# Shaping a minibinder against a Paramuricea clavata protein

The target, a Paramuricea clavata protein labelled only "Partial", possibly a single domain: MFQDTDYNFALLKPTAQSSTLRHSDVGYFLSKYAVDGIKADSCKTTGIASCAHLSSVENQWWRVDFQILIPVARVVFTNRKDYPGHNGLANFEIKIGNSLENEGRNNPKCGGQHSVPHAETKEISCLPPLIGRYLVVQSFHSQLLLIIEIEVFAAGL

The starting minibinder, 66 residues long: MSRLEKLKKILDEFKSSKDSSRKKRAVEALMNVVPETVNEEQGSHLLLFDDFMLEAYIDTLIEEEQ

This is the structural model for those sequences.
């Protein structure tokens, strides 16, 4: 019987994103804040940027480099809870593979189109698991992409 | 007035104003100053931002202009 691991392969791994929002009071909403292990309620926690947040809808993507090949089985997204008017996770795809061509957006797709409701944490399964070093979240929504946290779990033996 | 100066003015007016229409004015001004970035659809989304996020959006535009 197949069982996934409990180890989050994205935690503290190298990241990138296509654009980065900034506020003079808190700094940059860096791509690494999506994998820092902190599931804040909002992108603005007590004077500190607390999410990955893009600043442009043009070809918007976020990527993590696992630094090894893993068989990705489940991807868990945590959305913001503090502002119902913004859902940056309303229309996206997940690309998983070994290529950085087109910033990793040409890699195989995990399922089809996905969404995460506002204020929710949602698990998305890759069936069958996809083997890859890179995971890319590519948004096709007209609101800016943001991620409070993303966690990635591999298929077990 | 330069685009940079216009953006700074939009941010300053938004932060200092207290009336219920200030966000709409800021977004409409953005649509006039940077129409290639803030079109009608993006403007409608910006109206849904809270004050902090709209400030952040304008801050980022200012930084990109510098």
């Amino acid at each position: 019987m197949f069982q996934d691991t409990d180890y989050n392969f994205a935690l503290l791994k190298p990241t990138a994103q296509s654009s980065t929002l900034r506020h003079s009071d808190v700094g940059y909403f860096l791509s690494k804040y999506a994998v820092d292990g902190i599931k804040a309620d909002s992108c603005k926690t007590t004077g500190i940027a607390s999410c990955a947040h893009l600043s442009s809808v043009e070809n918007q993507w976020w990527r993590v480099d696992f630094q090894i090949l893993i068989p990705v089985a489940r991807v868990v997204f945590t959305n913001r809870k503090d502002y119902p008017g913004h859902n940056g996770l309303a229309n996206f795809e997940i690309k998983i593979g070994n290529s950085l061509e087109n910033e990793g957006r040409n890699n195989p797709k995990c399922g089809g189109q996905h969404s995460v409701p506002h204020a929710e944490t949602k698990e998305i399964s890759c069936l069958p698991p996809l083997i890859g070093r890179y995971l890319v979240v590519q948004s096709f929504h007209s609101q800016l992409l943001l991620i409070i946290e993303i966690e990635v779990f591999a298929a077990g033996l | 007035m330069s685009r940079l100066e216009k953006l700074k003015k939009i941010l300053d007016e938004f932060k200092s104003s207290k009336d219920s229409s200030r966000k709409k004015r800021a977004v409409e001004a953005l649509m006039n100053v940077v129409p290639e970035t803030v079109n009608e659809e993006q403007g409608s989304h910006l109206l849904l931002f809270d004050d902090f996020m709209l400030e952040a959006y304008i801050d980022t535009l200012i930084e990109e202009e510098q």

The binder meets the target's loops with helix 3, helix 4 and the loop between them. Helix 3 reaches target S142 and Q143, the connecting loop lies against target Y83 and H86, and helix 4 runs along the target stretch from L21 to F29.

All structures and binding outcomes here are computed, and none has been checked by experiment. Each variant makes one or two swaps in the baseline, the best binder so far, and its swaps are kept only if it improves on that baseline.

## The binder loop and its flanking helices

The first variant combines L47→V in helix 3 with D59→Y in helix 4. L47 has no lasting target contact, while D59 hydrogen-bonds to the side chain and backbone of target S24. This binder is predicted to bind far less avidly than the baseline. No reliable bound arrangement emerges. A bulky ring may suit the small serine poorly, but the two swaps cannot be separated.

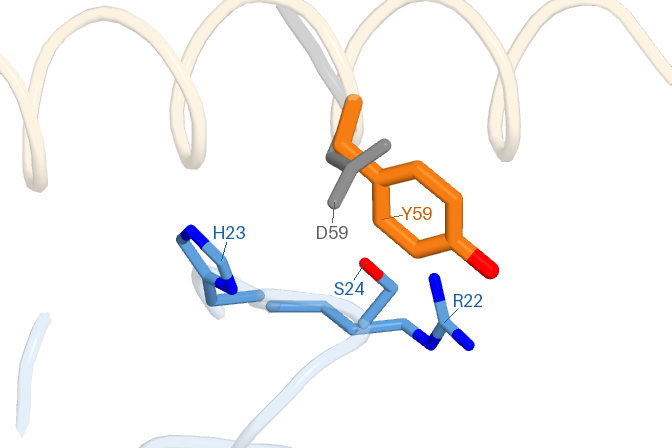
D59→Y laid onto the baseline pose near target R22, H23 and S24, with the old side chain gray, the new one orange and target residues blue. These views use one predicted model apiece and draw its polar contacts as dashes; a bond that most other predictions lack is treated as absent in the text.

Next come F49→Y and D59→H. Loop residue F49 rests against target H86 and L144, with its backbone bonded to target Y83, and D59 holds target S24. In the model, the pair renders the binder much less sticky. Its placement becomes uncertain, leaving no contacts to explain the loss.

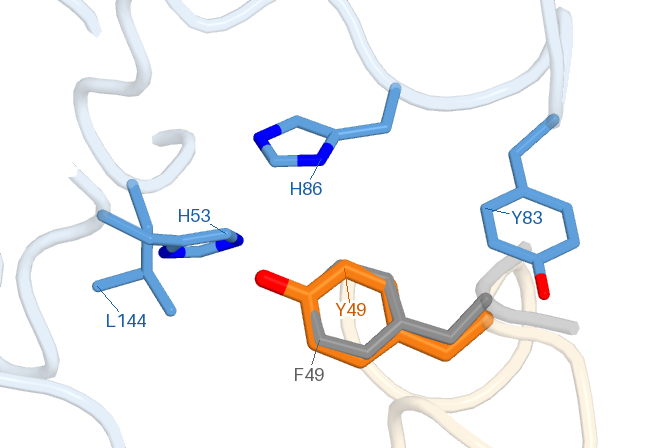
F49→Y beside target H53, Y83, H86 and L144.

F49→L alone replaces the same ring beside target H86 and L144. Introducing it is expected to raise binding, and it joins the baseline. L49 keeps only the target H86 contact, and helix 3 loses some contacts. However, binder D50 gains a salt bridge to target R80, and binder M53 reaches target F29 and C43. The smaller side chain may let its neighbours settle closer.

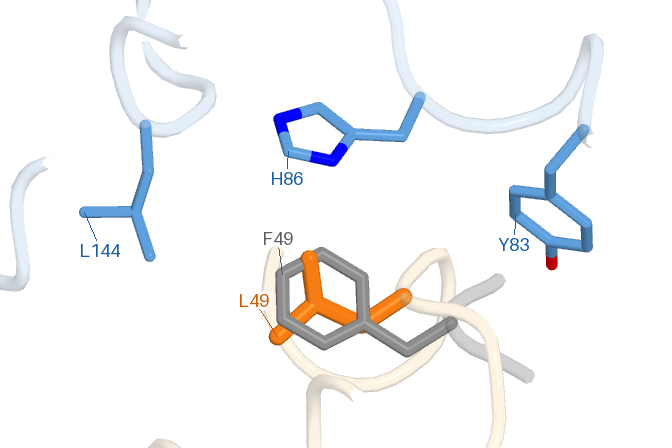
F49→L beside target Y83, H86 and L144.

L48→G removes the side chain from a helix 3 residue whose backbone bonds to target Y83. By prediction, this binder should bind less avidly than the baseline. The backbone bond survives, so the cost may lie in glycine's flexibility or the loss of leucine's shape.

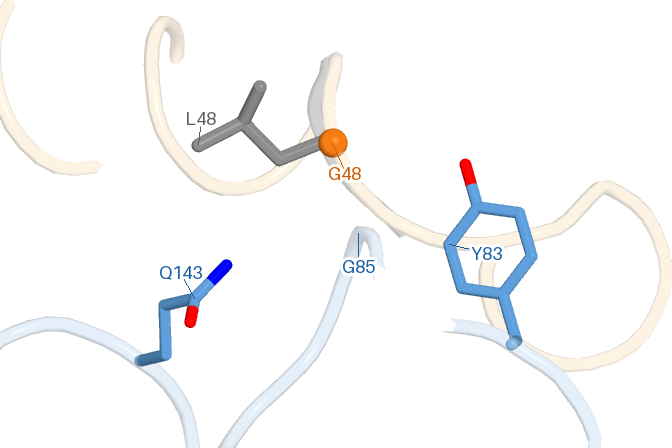
L48→G beside target Y83, G85 and Q143.

## Helix 4 and positions 48 and 49

E55→D and E63→V both alter helix 4. E55 hydrogen-bonds to target H23, while E63 forms a salt bridge with target R22 and a hydrogen bond with target Y28. Together the swaps make the modelled binder less sticky. D55 and V63 merely touch target H23 and R22, respectively. Aspartate probably lacks the reach, and valine has no polar group to offer.

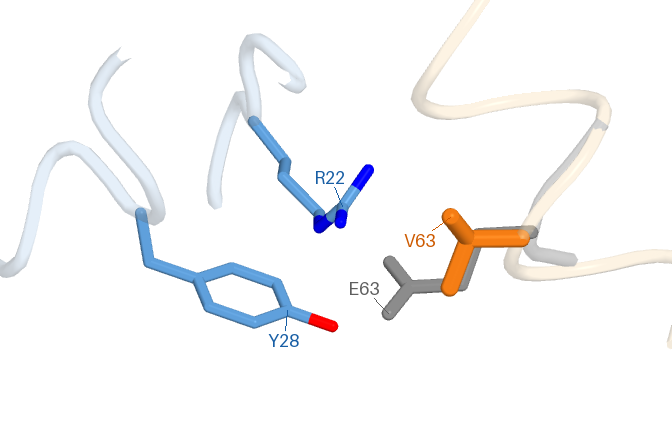
E63→V beside target R22 and Y28.

L48→I returns to the residue whose backbone holds target Y83. This swap is predicted to lower binding. I48 retains the bond and adds contact with target Q143, so the contacts do not explain the result. Isoleucine branches close to the backbone, which may suit this helix less well.

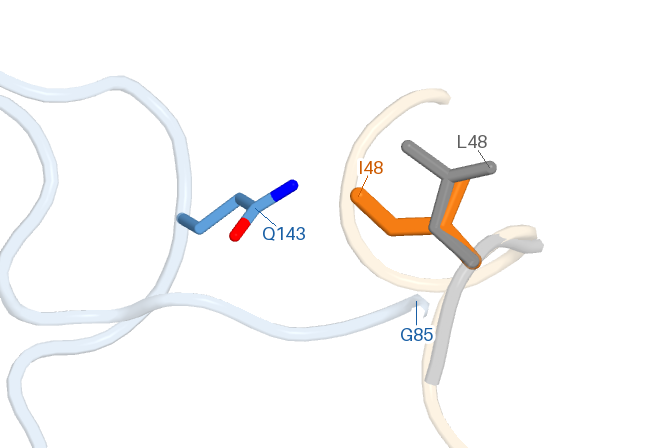
L48→I beside target G85 and Q143.

L49→F restores the original ring beside target H86, while Y57→F removes a hydroxyl from a helix 4 residue touching target L144. The resulting binder is expected to bind far less avidly. F57 still touches target L144 and F49 recovers its old contacts, but binder M53 loses target F29 and C43. Undoing the earlier gain probably contributes, and the hydroxyl's share is unknown.

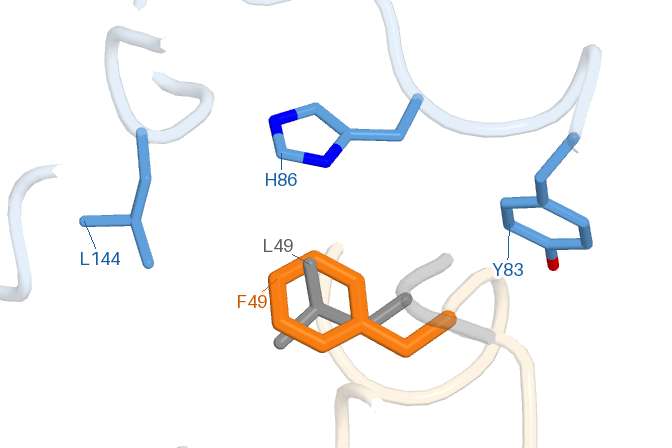
L49→F beside target Y83, H86 and L144.

F52→W enlarges a helix 4 ring lying against target H23, V26 and K44, and E55→D shortens a hydrogen-bond partner of target H23. In the computation, they leave the binder much less sticky. W52 bonds to target H23 and touches target F29, but D55 makes no hydrogen bond, and binder E63 loses target R22 and Y28. The larger ring may shift the helix, although neither swap is tested alone.

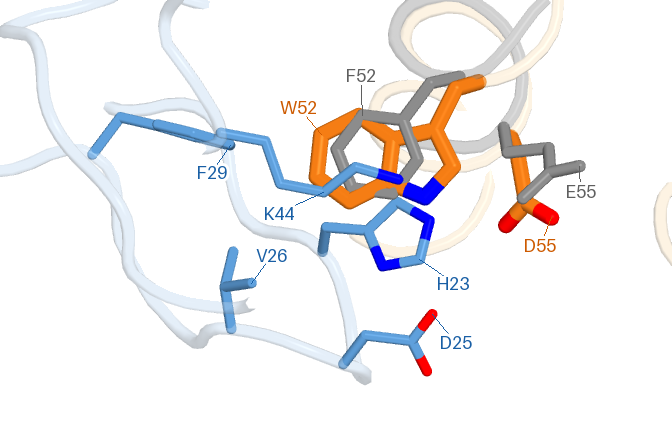
F52→W and E55→D beside target H23, D25, V26, F29 and K44.

## Around target Y83 and R22

K23→Y changes a helix 2 residue that only grazes target Y83. Introducing it is predicted to lower binding sharply. Binder Y23 makes no persistent target contact, and the interface offers no clear explanation. An effect on the binder's own fold or charge is possible.

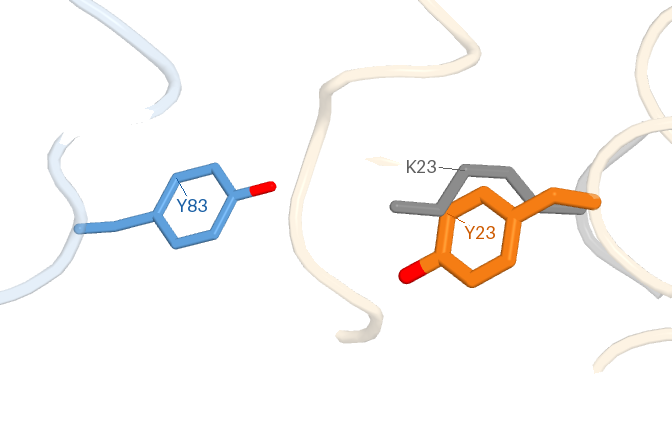
K23→Y near target Y83.

D50→K and E63→Y replace two acids. Loop residue D50 pairs with target R80 and touches target Y83, while E63 engages target R22 and Y28. By prediction, this binder should bind far less avidly. It finds no dependable position on the target. Both swaps remove an arginine's negative partner, and lysine may add repulsion.

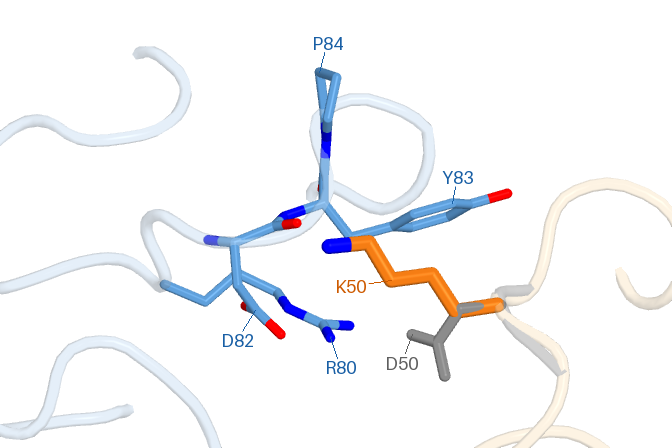
D50→K laid onto the baseline pose near target R80, D82, Y83 and P84.

T60→I and E63→Q sit a turn apart on helix 4. T60 hydrogen-bonds to the backbone of target R22, whose side chain pairs with binder E63. The swaps render the modelled binder much less sticky, with no trustworthy placement. Losing a hydroxyl and a charge together may release this end of the helix.

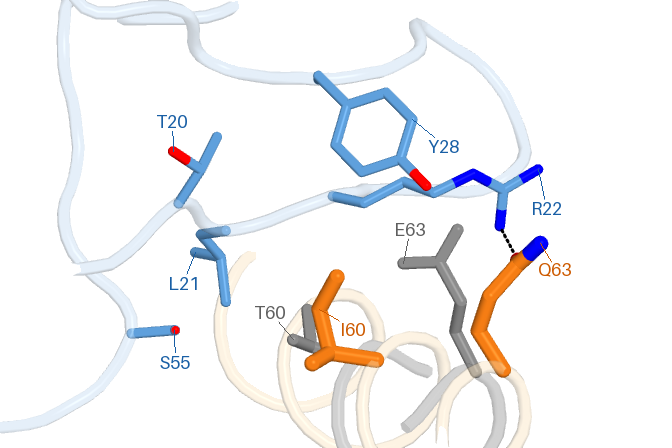
T60→I and E63→Q near target L21, R22, Y28 and S55.

L48→V and L49→P alter neighbours that contact target Y83 and H86, respectively. They are expected to reduce binding greatly. V48 touches target L144 but lacks the backbone bond, while P49 lies against target Y83, G85 and H86. Binder H45 and M53 lose target S142 and H53, respectively. Both new residues restrict the backbone and may reshape the turn.

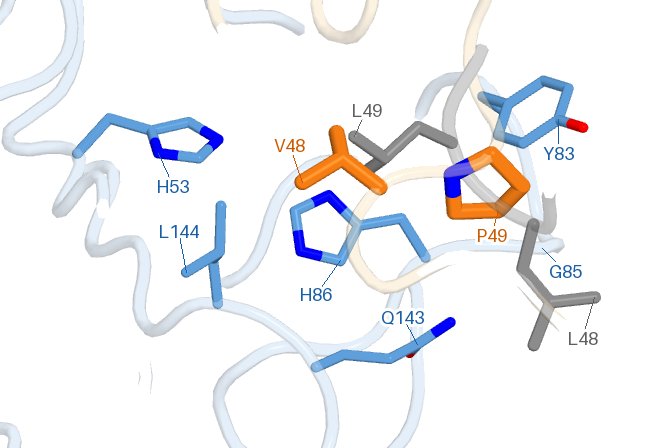
L48→V and L49→P beside target Y83, G85, H86 and L144.

## Binder positions 45, 53 and 59

H45→Y changes a helix 3 residue hydrogen-bonded to target S142. It comes with D59→Q, where aspartate now pairs with target R22 and bonds to the backbone of target S24. This binder is predicted to bind more avidly, and both swaps enter the baseline.

Y45 lies against target H141, S142 and Q143. Q59 gives up the salt bridge but touches target H23 and bonds to both the backbone and side chain of target S24. Glutamine's reach, tyrosine's broad surface or both could account for the gain.

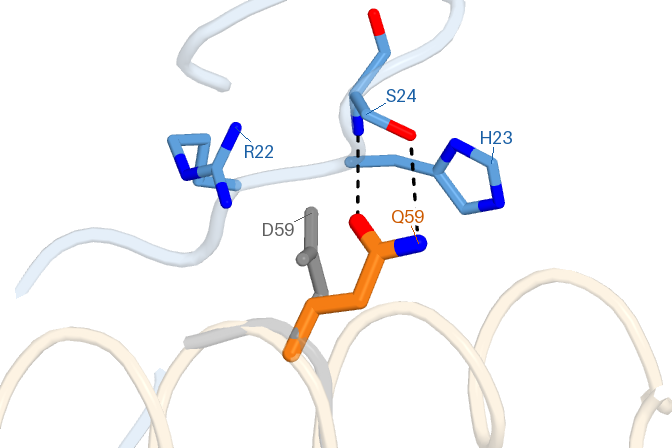
D59→Q beside target R22, H23 and S24.

Y45→N replaces that ring over target H141 to Q143, while M53→Q changes a helix 4 residue touching target F29, C43 and H53. In the model, these swaps make the binder stickier, and both are kept.

N45 hydrogen-bonds to the backbone and side chain of target S142, and Q53 to target H53, R80 and H86. Amides both donate and accept hydrogen bonds, which probably suits these polar patches, though neither swap can claim the gain alone.

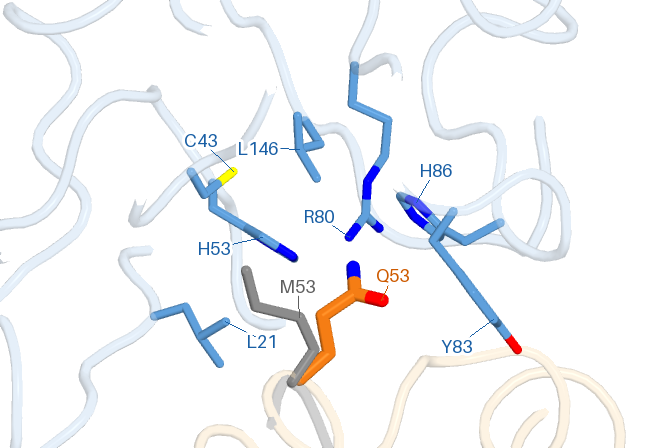
M53→Q among target residues including H53, R80 and H86.

Q53→F replaces the amide bonded to target H53, R80 and H86, and E64→K reverses a helix 4 charge that just brushes target S55. Introducing both is predicted to lower binding steeply. F53 touches target L21, F29, C43, H53 and R80 but forms no hydrogen bonds, while K64 stays peripheral. The lost polar network is a plausible cause, although the charge reversal may also matter.

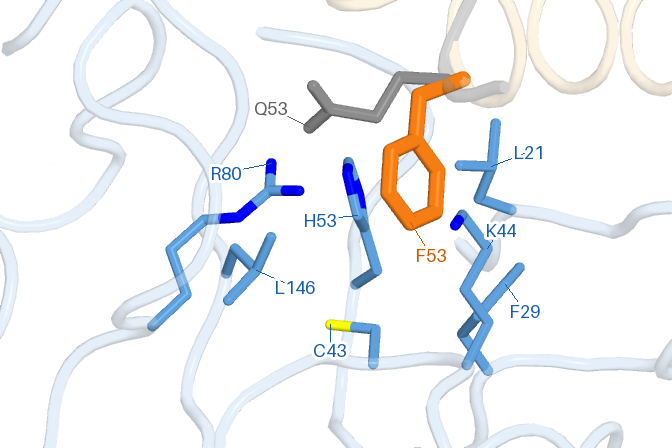
Q53→F beside target L21, F29, C43, H53 and R80.

## Facing target H23, S24 and H86

L49→R is paired with E55→Q. L49 touches target H86 and now bonds through its backbone to target Y83, while E55 hydrogen-bonds to target H23. This binder is expected to bind far less avidly than the baseline. No convincing complex results. Both swaps make the binder more positive, which may be unwelcome at a site containing arginines and a lysine.

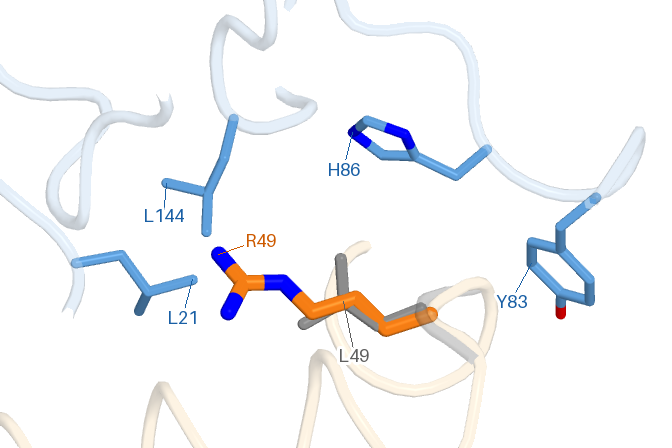
L49→R laid onto the baseline pose near target L21, Y83, H86 and L144.

L48→A trims a residue that bonds to target Y83 and now touches target Q143, and Q59→E charges the partner of target H23 and S24. The modelled binder is about as sticky as before, so the baseline stands. A48 keeps the backbone bond and E59 reproduces glutamine's contacts. Preserved hydrogen bonds may explain the tie, though opposing effects could also cancel.

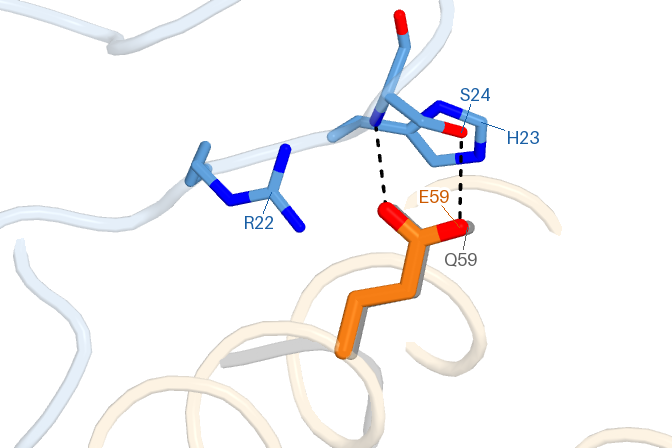
Q59→E beside target R22, H23 and S24.

E55→Q and Q59→K change the hydrogen-bond partners of target H23 and S24, respectively. Together they are predicted to lower binding greatly. The binder cannot be placed with confidence. Removing an acid and adding a lysine near target R22 may create a charge mismatch.

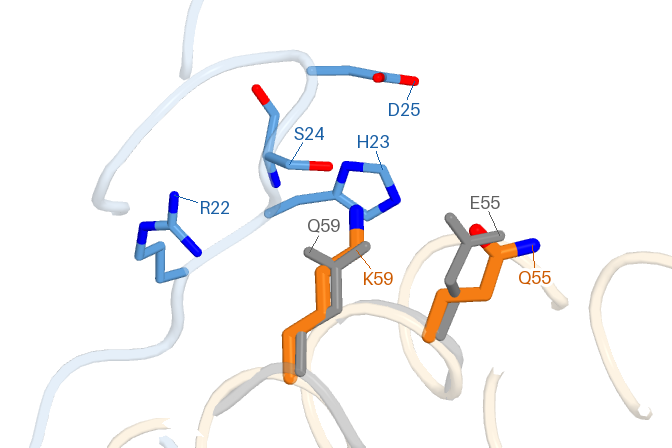
Q59→K and E55→Q laid onto the baseline pose near target R22, H23, S24 and D25.

## The whole interface

The best design carries H45→N, F49→L, M53→Q and D59→Q: MSRLEKLKKILDEFKSSKDSSRKKRAVEALMNVVPETVNEEQGSNLLLLDDFQLEAYIQTLIEEEQ

Its interface is modelled with confidence, and it is predicted to bind far better than the starting design.

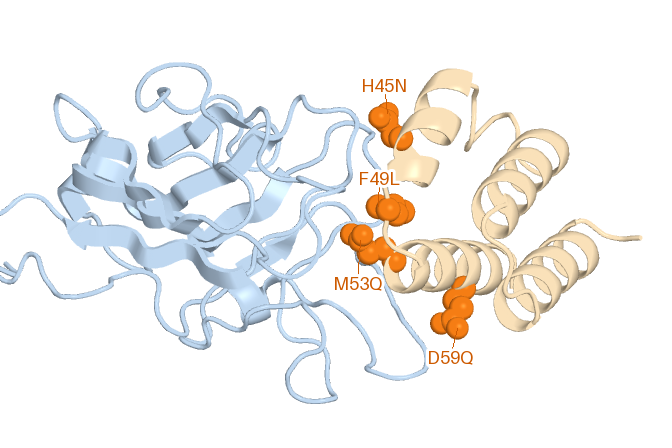
The final complex, with the target pale blue, the binder pale orange and the side chains that differ from the start as orange spheres.

The predictions favor side chains that can hydrogen-bond to this target's polar loops. Binder N45 serves target S142, binder Q53 links target H53, R80 and H86, and binder Q59 holds target S24, where glutamate may also do. These choices come from paired swaps, so their individual contributions remain uncertain.

Around the binder loop, single swaps favor leucine over phenylalanine at 49, and leucine over glycine or isoleucine at 48. Alanine at 48 appears tolerable alongside E59, suggesting that a helix-friendly residue matters more there than bulk.

The favored design also retains binder acids D50, E55 and E63, facing target R80, H23 and Y28, respectively, and binder T60 at the backbone of target R22. Binder F52, A56 and Y57 supply packing against target residues including V26, L21 and L144.

The predictions argue against tyrosine at binder position 23, despite its peripheral location. With the caution due to paired swaps, they also disfavor positive charge at binder positions 49, 50 and 59, aromatic rings at 53 and 59, tryptophan at 52, proline at 49, and replacing the polar residues at 55, 60 and 63.